Mutating a minibinder against the AP complex sigma subunit

The starting design was a 92-residue minibinder that rested its helix and part of its fourth strand against AP complex subunit sigma from Opisthokonta. The structures and the effects on binding all came from a computer model of the interface, and none was measured.

Target sequence, possibly one domain of the protein: MIKGILIFNNQGKPQLSKFYHPYSEDTQQQIIRETFHLISKRDENVCNFLKGGLLIGGSDNKLIYRHYATLYFVFCEDSSESELGILDLIHVFVETLDKCFENVCELDLIFHVDKVHNILAEMEMGGWYWRPI

Starting binder sequence: MPEEEPVYEYREGDLVIRVYPPPPPPDADSPAAFAMKVFPLADDGTLTGVLEPDGSPITTNVRKRDLTPAEKRRRYRSKARKAIRYYRRLRQ

In silico complex, binder last:
């Protein structure tokens, strides 16, 4: 199950956050801060899989991400999902954004966050890798 | 020391956007991202400084290397207009 989706710029400023698990606002902010801290420490050539509980209660959650020039696309999932399947889903999501915004950038996310959420909702309704909470 | 020349310039009101080519990527497979700078335009037509975003670079991804110059200019213009709206939000 996908628990959350995060998009950061290269400076760690969140451009989008969506949580499917009912985390508190404080927990959401903690997840956002800790996620970018972990990703920013990694070499660009390191595996796109992270295992580790950023979440309270010792959850065995994974962070799966791709870096696309100025943006990091991060999916948080429980260990039940295929990591390669999530990487493919990230790729499809970014391709869809590129078609909608003619090479998606930070400004497109800033001005059109509701359209990005609609694209995510369409992918959810396709029954891919996550379920409604 | 001379600054790198912009590849595109766009003016709207009291703001000028200049788009610069990215630095060379660390390897051939890395995507390139163009940088934009925003300049206030004084009444006498001079550029009086540079406005930077709120600590975040405003860049655009150019993923296809076979875009025509006209296609690139259209995308620069589209992103430059958004950059102006963003900076005007930051100013009171």
């Amino acid at each position: 199950m996908i628990k959350g989706i995060l998009i950061f710029n290269n400076q760690g400023k969140p451009q989008l956050s969506k949580f499917y698990h009912p985390y508190s606002e404080d927990t959401q902010q903690q997840i956002i801060r800790e996620t970018f801290h972990l990703i920013s420490k990694r070499d660009e050539n390191v595996c796109n899989f992270l295992k580790g509980g950023l979440l309270i209660g010792g959850s065995d959650n994974k962070l799966i991400y791709r870096h696309y020039a100025t943006l990091y696309f991060v999916f948080c999932e429980d260990s039940s999902e295929s990591e390669l399947g999530i990487l493919d889903l990230i790729h499809v999501f970014v391709e869809t954004l590129d078609k909608c915004f003619e090479n998606v950038c930070e400004l497109d996310l800033i001005f059109h966050v509701d359209k990005v959420h609609n694209i995510l909702a369409e992918m959810e309704m396709g029954g891919w890798y996550w379920r409604p909470i | 020391m001379p600054e790198e020349e912009p590849v595109y310039e766009y003016r709207e009101g009291d703001l000028v956007i200049r788009v610069y080519p990215p630095p060379p990527p660390p390897d051939a497979d890395s995507p390139a991202a163009f940088a934009m700078k925003v300049f206030p335009l004084a009444d006498d037509g001079t550029l009086t400084g540079v406005l930077e975003p709120d600590g975040s670079p405003i860049t655009t991804n150019v993923r296809k290397r076979d875009l025509t110059p006209a296609e690139k200019r259209r995308r620069y213009r589209s992103k430059a207009r958004k950059a102006i709206r963003y900076y005007r939000r930051l100013r009171q």

At one end of the binder's helix, Arg74 formed a salt bridge with target Glu102, and Arg75 hydrogen-bonded to target Asn103. Binder Lys79 and Lys82 both paired with target Asp108. Farther along, binder Arg85, Tyr86 and Arg89 gathered around target Phe111, part of a hydrophobic patch with Leu107 and Ile110. On the fourth strand, binder Ile58 met target Leu107 and Thr59 met target Thr70. From the binder's loops, Pro31 lay against target Ala69 and Arg63 paired with target Asp98. Each step mutated the parent sequence, meaning the best design up to that point.

1. S56N left the prediction essentially unchanged. Ser56, in a binder loop, had no consistent contact with the target, and asparagine only grazed target Gln11. One small polar residue seemed as good as another at this edge of the interface, and the mutation was not kept.

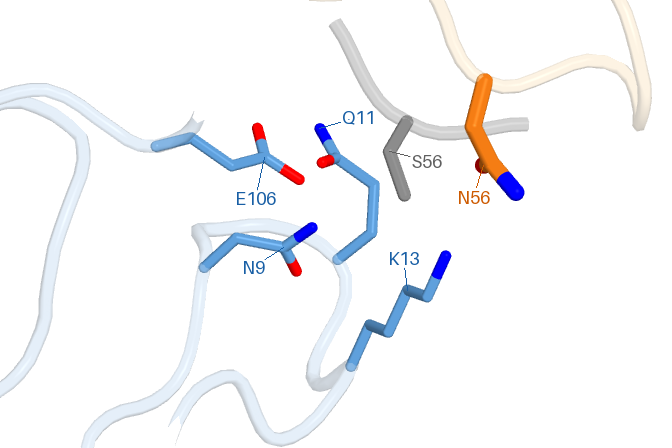
S56N, with the old side chain in gray, the new one in orange, and target Asn9, Gln11, Lys13 and Glu106 in blue. Each close-up shows one of several predicted models, with close polar atoms joined by dashes; the description keeps to bonds found in a majority of the models.

2. T60S came out about level with the parent sequence. Thr60, on the binder's fourth strand, had brushed target Asn103 and Cys105, whereas serine brushed only Asn103. Serine retains the hydroxyl and drops a methyl group, which apparently contributed little in this design. Threonine stayed.

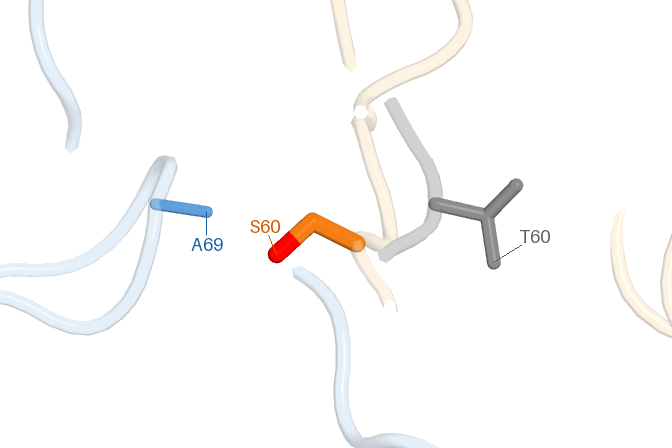
T60S near target Ala69, with the old binder laid onto the new pose.

3. K82N was predicted to bind more weakly. From the binder's helix, Lys82 had lain across target Leu107 and Phe111 while forming a salt bridge with Asp108 and a hydrogen bond to His112. With asparagine, the model could not place the binder reliably. A short, neutral amide probably replaced neither the lysine's hydrocarbon stem nor its charged tip.

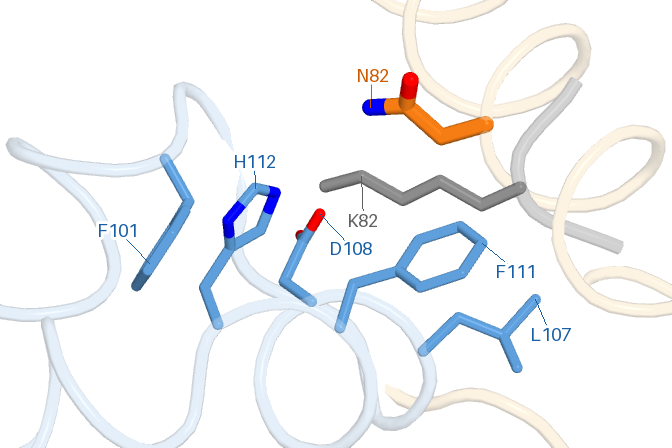
K82N among target Phe101, Leu107, Asp108, Phe111 and His112.

4. With R63N+K82W+Y86I, the modelled interface deteriorated. The mutations removed the charges that binder Arg63 and Lys82 had offered target Asp98 and Asp108, along with the Tyr86 ring that had covered target Leu107, Ile110 and Phe111. No dependable pose emerged, so the new contacts could not be read, and the loss could not be assigned to any one mutation.

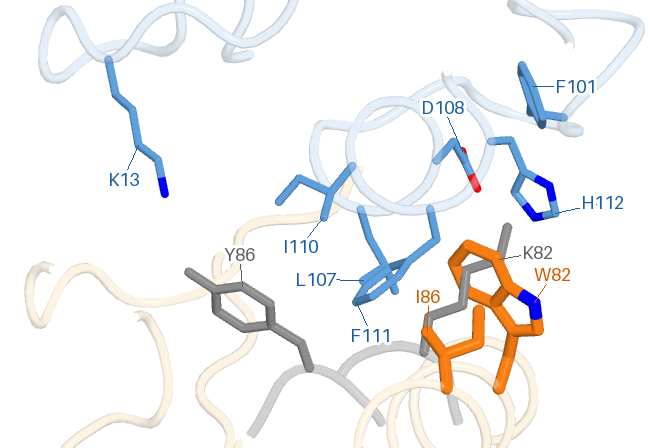
K82W and Y86I with target Leu107, Asp108, Ile110, Phe111 and His112.

5. K82H fell behind in the prediction, and the binder's placement was again uncertain. Histidine can form hydrogen bonds, but it is shorter and stiffer than lysine and mostly uncharged at neutral pH. Together with the asparagine result, this suggested that the position needed a positive charge able to reach past the target's hydrophobic patch to Asp108.

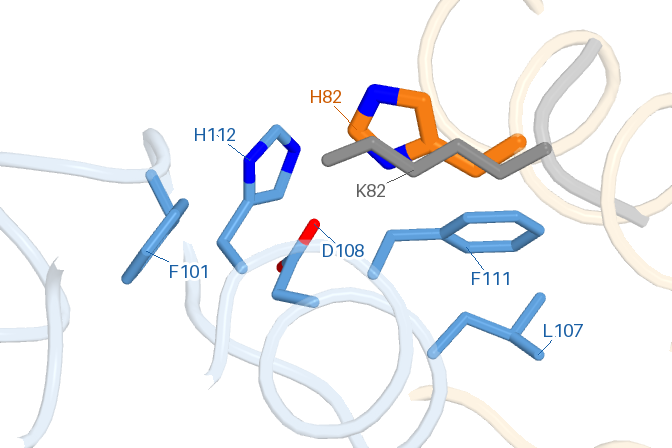
K82H among target Phe101, Leu107, Asp108, Phe111 and His112.

6. R85W weakened the predicted binding. Arg85, on the binder's helix, had leaned against target Phe111, and the tryptophan variant had no well-defined bound position. Aromatic rings often pair well, but a rigid indole may not have fitted where a flexible arginine could lie along the phenyl ring.

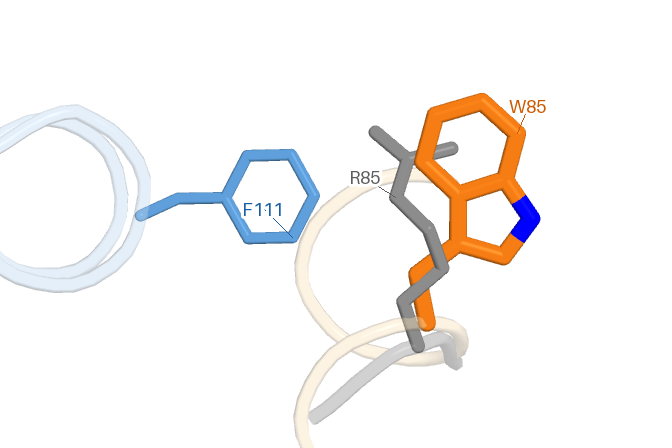
R85W beside target Phe111.

7. R74Y+K79R+R89H came out behind the parent sequence. All three mutations lay on the binder's helix, where Arg74 had paired with target Glu102, Lys79 with target Asp108, and Arg89 had rested on target Phe111. The model gave no trustworthy arrangement for the complex, and this step alone could not separate the three effects.

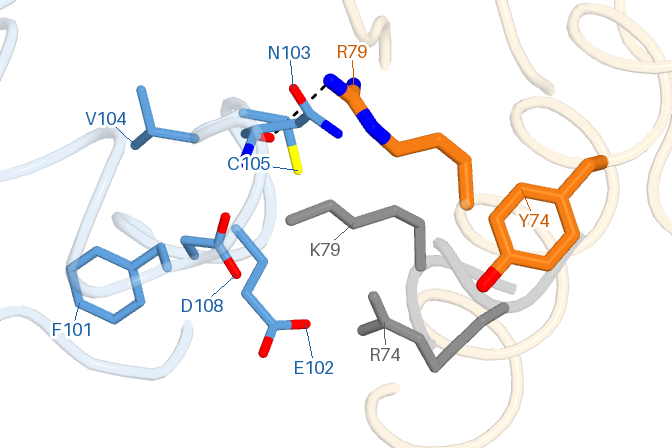
K79R and R74Y with target Phe101, Glu102, Asn103, Cys105 and Asp108.

8. K79R on its own was also predicted to bind more weakly. Binder Lys79 had hydrogen-bonded to the backbone of target Phe101 and Asn103, touched Cys105 and paired with Asp108. Arginine preserved the charge, yet the pose became uncertain, perhaps because its broad guanidinium did not fit a site suited to a compact ammonium group. This mutation could have accounted for the previous loss, although that did not clear the other two.

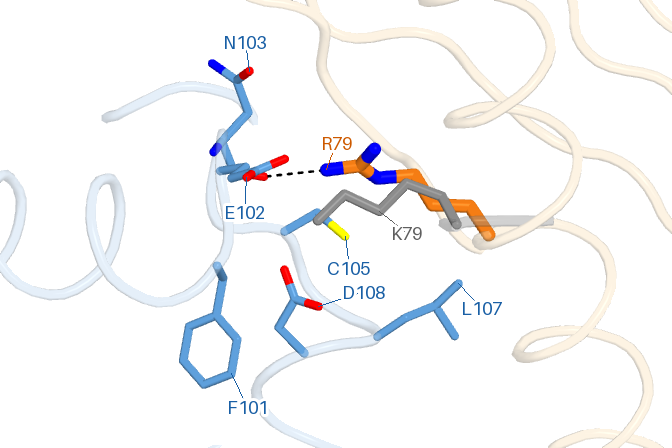
K79R with target Phe101, Glu102, Asn103, Cys105, Leu107 and Asp108.

9. With P22L+E52Y+R63D, the modelled interface improved. All three sat in binder loops, and neither Pro22 nor Glu52 had made a lasting contact. Leu22 now skimmed target Thr70, while Tyr52 lay against target Lys13 and hydrogen-bonded to Glu106, an acid that the old glutamate would tend to repel. Asp63 gave up the arginine's salt bridge to target Asp98 and lightly touched Asn103. Elsewhere, binder Ser30 gained a hydrogen bond to the backbone of target Ala69, and binder Asn61 settled against the same alanine. The binder seemed to have reseated itself, though no single mutation could be credited. This design became the parent sequence.

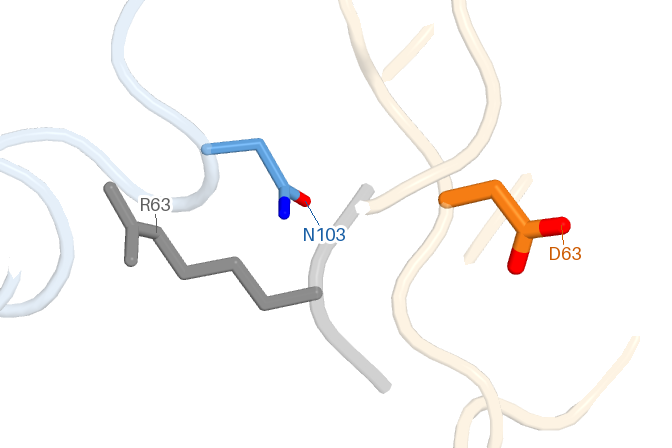
R63D near target Asn103, with the old binder superposed on the new pose.

10. T60V made no appreciable difference to the prediction. Binder Thr60 now sat against target Cys105, and valine, which has nearly the same shape with a methyl in place of the hydroxyl, did likewise. The more hydrophobic side chain brought no evident benefit and was not adopted.

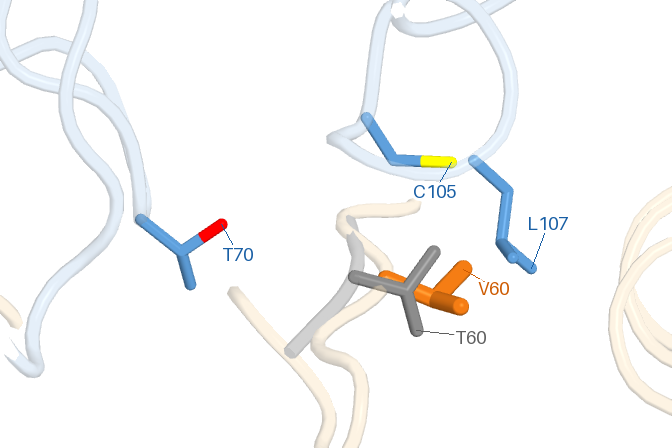
T60V with target Thr70, Cys105 and Leu107.

11. S30G was predicted to bind much more tightly. The binder's loop lost the hydrogen bond from Ser30 to the backbone of target Ala69, and glycine made only glancing contact with target Tyr68. Its neighbours gained, however: binder Asp27 and Ala28 both came against target His67, with Asp27 also hydrogen-bonding to it. Glycine takes up little room and allows backbone angles that other residues disfavor, which probably let the loop settle along the target's strand. The mutation was carried forward.

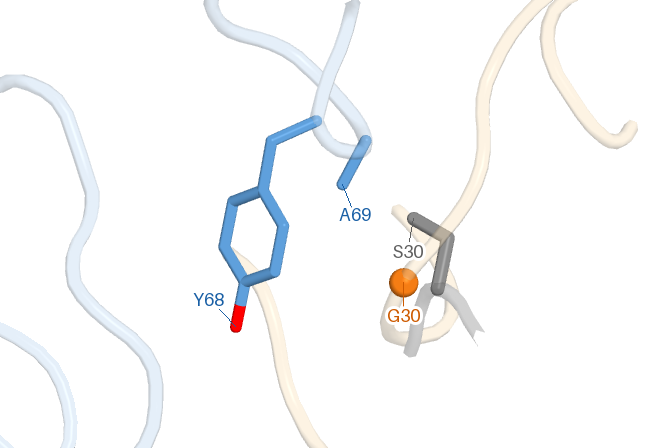
S30G beside target Tyr68 and Ala69.

12. R74L made the modelled interface deteriorate sharply. Binder Arg74 had formed a salt bridge with target Glu102, and leucine found no stable partner. Binder Asn61 also lost its packing against target Thr70. A new contact from binder Met36 to target Leu107 and a hydrogen bond from binder Thr59 to target Thr70 did not compensate. The charge pair probably helped hold this end of the helix in place.

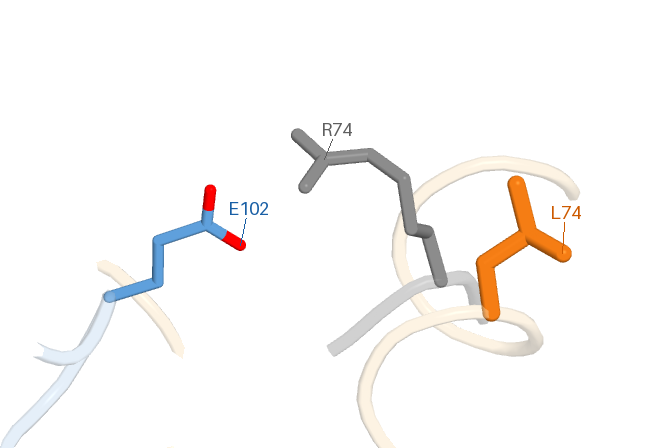
R74L opposite target Glu102.

13. T60V, now on the parent sequence containing Gly30, came out behind in the prediction. Threonine and valine both rested against target Cys105, so the contacts did not explain the loss. A mutation that had been neutral before the loop changed was now unfavorable.

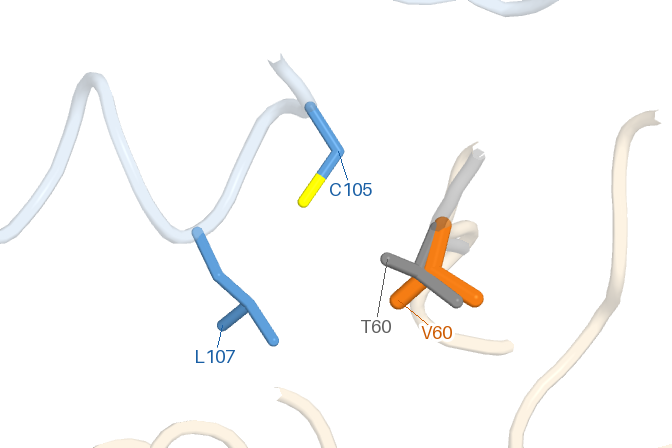
T60V beside target Cys105 and Leu107.

14. V38I+A42G+T60V was predicted to bind far more weakly. Binder positions 38, on the third strand, and 42, in a loop, had no regular target contact before or after. Val60 reached target Leu107 as well as Cys105, but binder Pro26 came away from target Glu44, binder Asn61 lost its packing against target Thr70, and binder Arg74 lost its salt bridge to target Glu102. Since T60V alone had cost less on the same parent sequence, one or both of the other mutations probably added to the damage, perhaps by disturbing the binder's own fold.

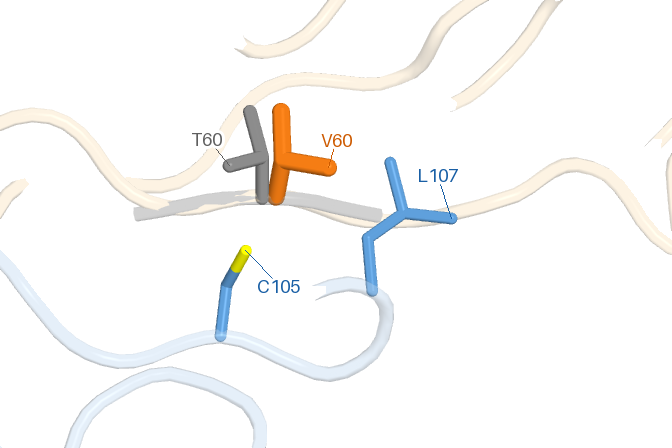
T60V within the triple mutant, with target Cys105 and Leu107.

15. V50P came out ahead in the prediction. Neither valine nor proline at this binder loop position engaged the target, and binder Lys79 actually lost its hydrogen bond to the backbone of target Phe101 and its contact with Cys105. The contacts therefore offered no reason for the gain. Proline restricts the backbone and may have steadied the loop in a useful shape. Pro50 joined the parent sequence.

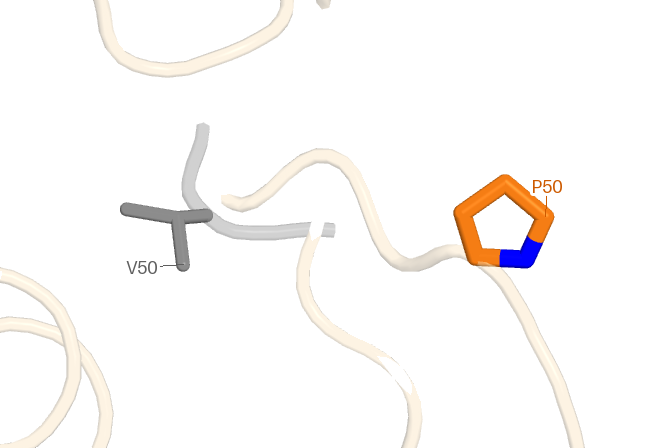
V50P, with the old binder laid onto the new pose and no target residue close enough to be drawn.

16. After T59V, the modelled interface deteriorated. On the binder's fourth strand, Thr59 had touched target Thr70 and hydrogen-bonded to target Glu106 through both backbone and side chain. Valine kept only the Thr70 contact. Binder Pro25 and Pro26 also left target His67 and Glu44, and binder Asp54 lost its salt bridge to target Lys13. Binder Ala28 gained a contact with target Ala69 and binder Lys79 recovered its bond to target Phe101, but these were not enough. The hydroxyl probably fixed the strand against the target's Glu106 and so helped position the loops.

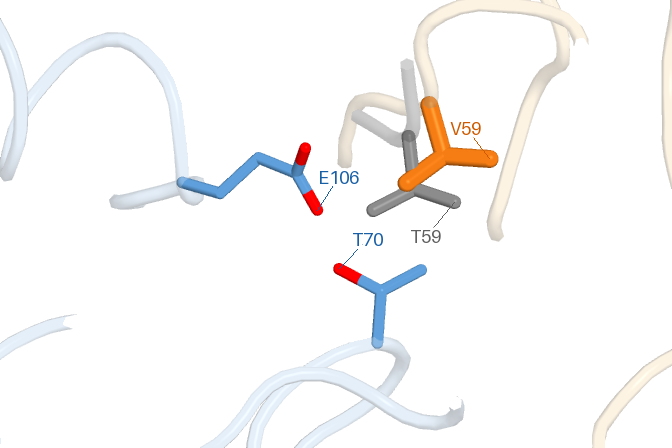
T59V with target Thr70 and Glu106.

17. T60V, on the parent sequence containing Pro50, fell far behind in the prediction. Valine again kept the contact with target Cys105, and binder Lys79 even regained its interactions with target Phe101 and Cys105, so the contacts left the loss unexplained. One possibility was that the threonine's hydroxyl mattered more to the strand's conformation once the loops had changed. Thr60 was retained.

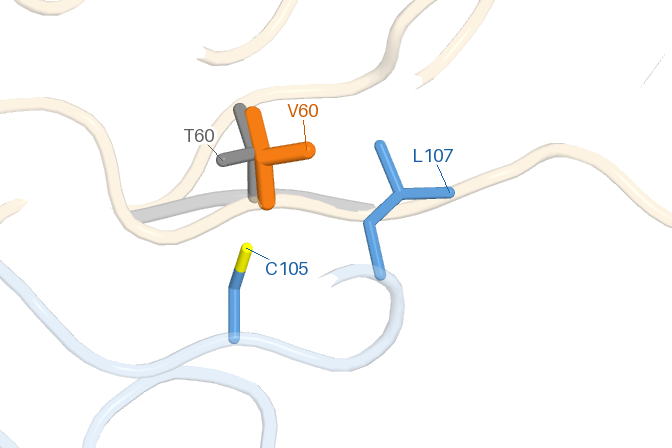
T60V in the Pro50 background, with target Cys105 and Leu107.

The best design was the one from step 15, carrying P22L+S30G+V50P+E52Y+R63D. It was predicted to bind far more tightly than the starting design, and its interface was modelled with confidence.

Final binder sequence: MPEEEPVYEYREGDLVIRVYPLPPPPDADGPAAFAMKVFPLADDGTLTGPLYPDGSPITTNVDKRDLTPAEKRRRYRSKARKAIRYYRRLRQ

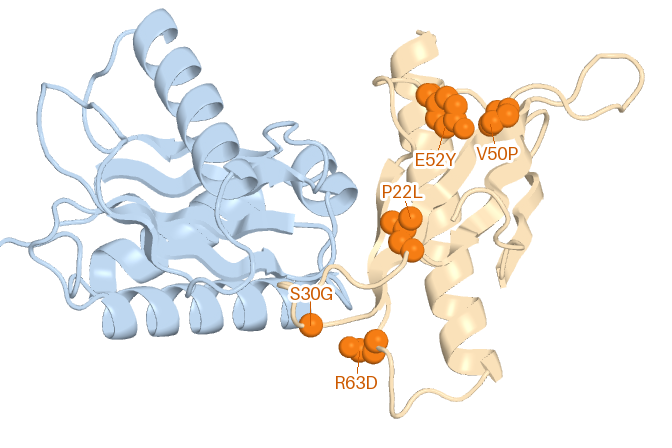
The whole final complex, with the target in pale blue, the binder in pale orange, and the side chains that differ from the start as orange spheres.

Against this target, the predictions favored a helix with long, positively charged side chains facing the target's stretch from Glu102 to His112. Binder Arg74 and Arg75 paired with target Glu102, binder Lys79 hydrogen-bonded to the backbone of target Glu102 and Asn103, and binder Lys82 crossed target Leu107 and Phe111 to reach Asp108. Binder Arg85, Tyr86 and Arg89 covered target Phe111. Single mutations supported the choices at binder positions 74, 79, 82 and 85, whereas 86 and 89 were changed only in combinations and 75 was never changed.

Beside the helix, the predictions favored a polar fourth strand, with Thr59 bonded to target Glu106, Thr60 against target Cys105, and Asn61 bonded to target Thr70 and Val104. They also favored glycine at binder position 30, in a loop whose Asp27 and Asp29 ended up paired with target Arg42 and Arg66, and proline at position 50, away from the interface. Binder Leu22, Tyr52 and Asp63 helped as a group, but only Asp63, hydrogen-bonded to target Asn103, remained among the final contacts.

The changes to avoid, according to the predictions, were shortening or neutralizing binder Arg74 and Lys82, putting bulkier groups at 79 or 85, and trading the strand's threonines for valine. Even mutations that preserved charge or shape could weaken predicted binding, and one that was tolerated in an early design became costly in later ones.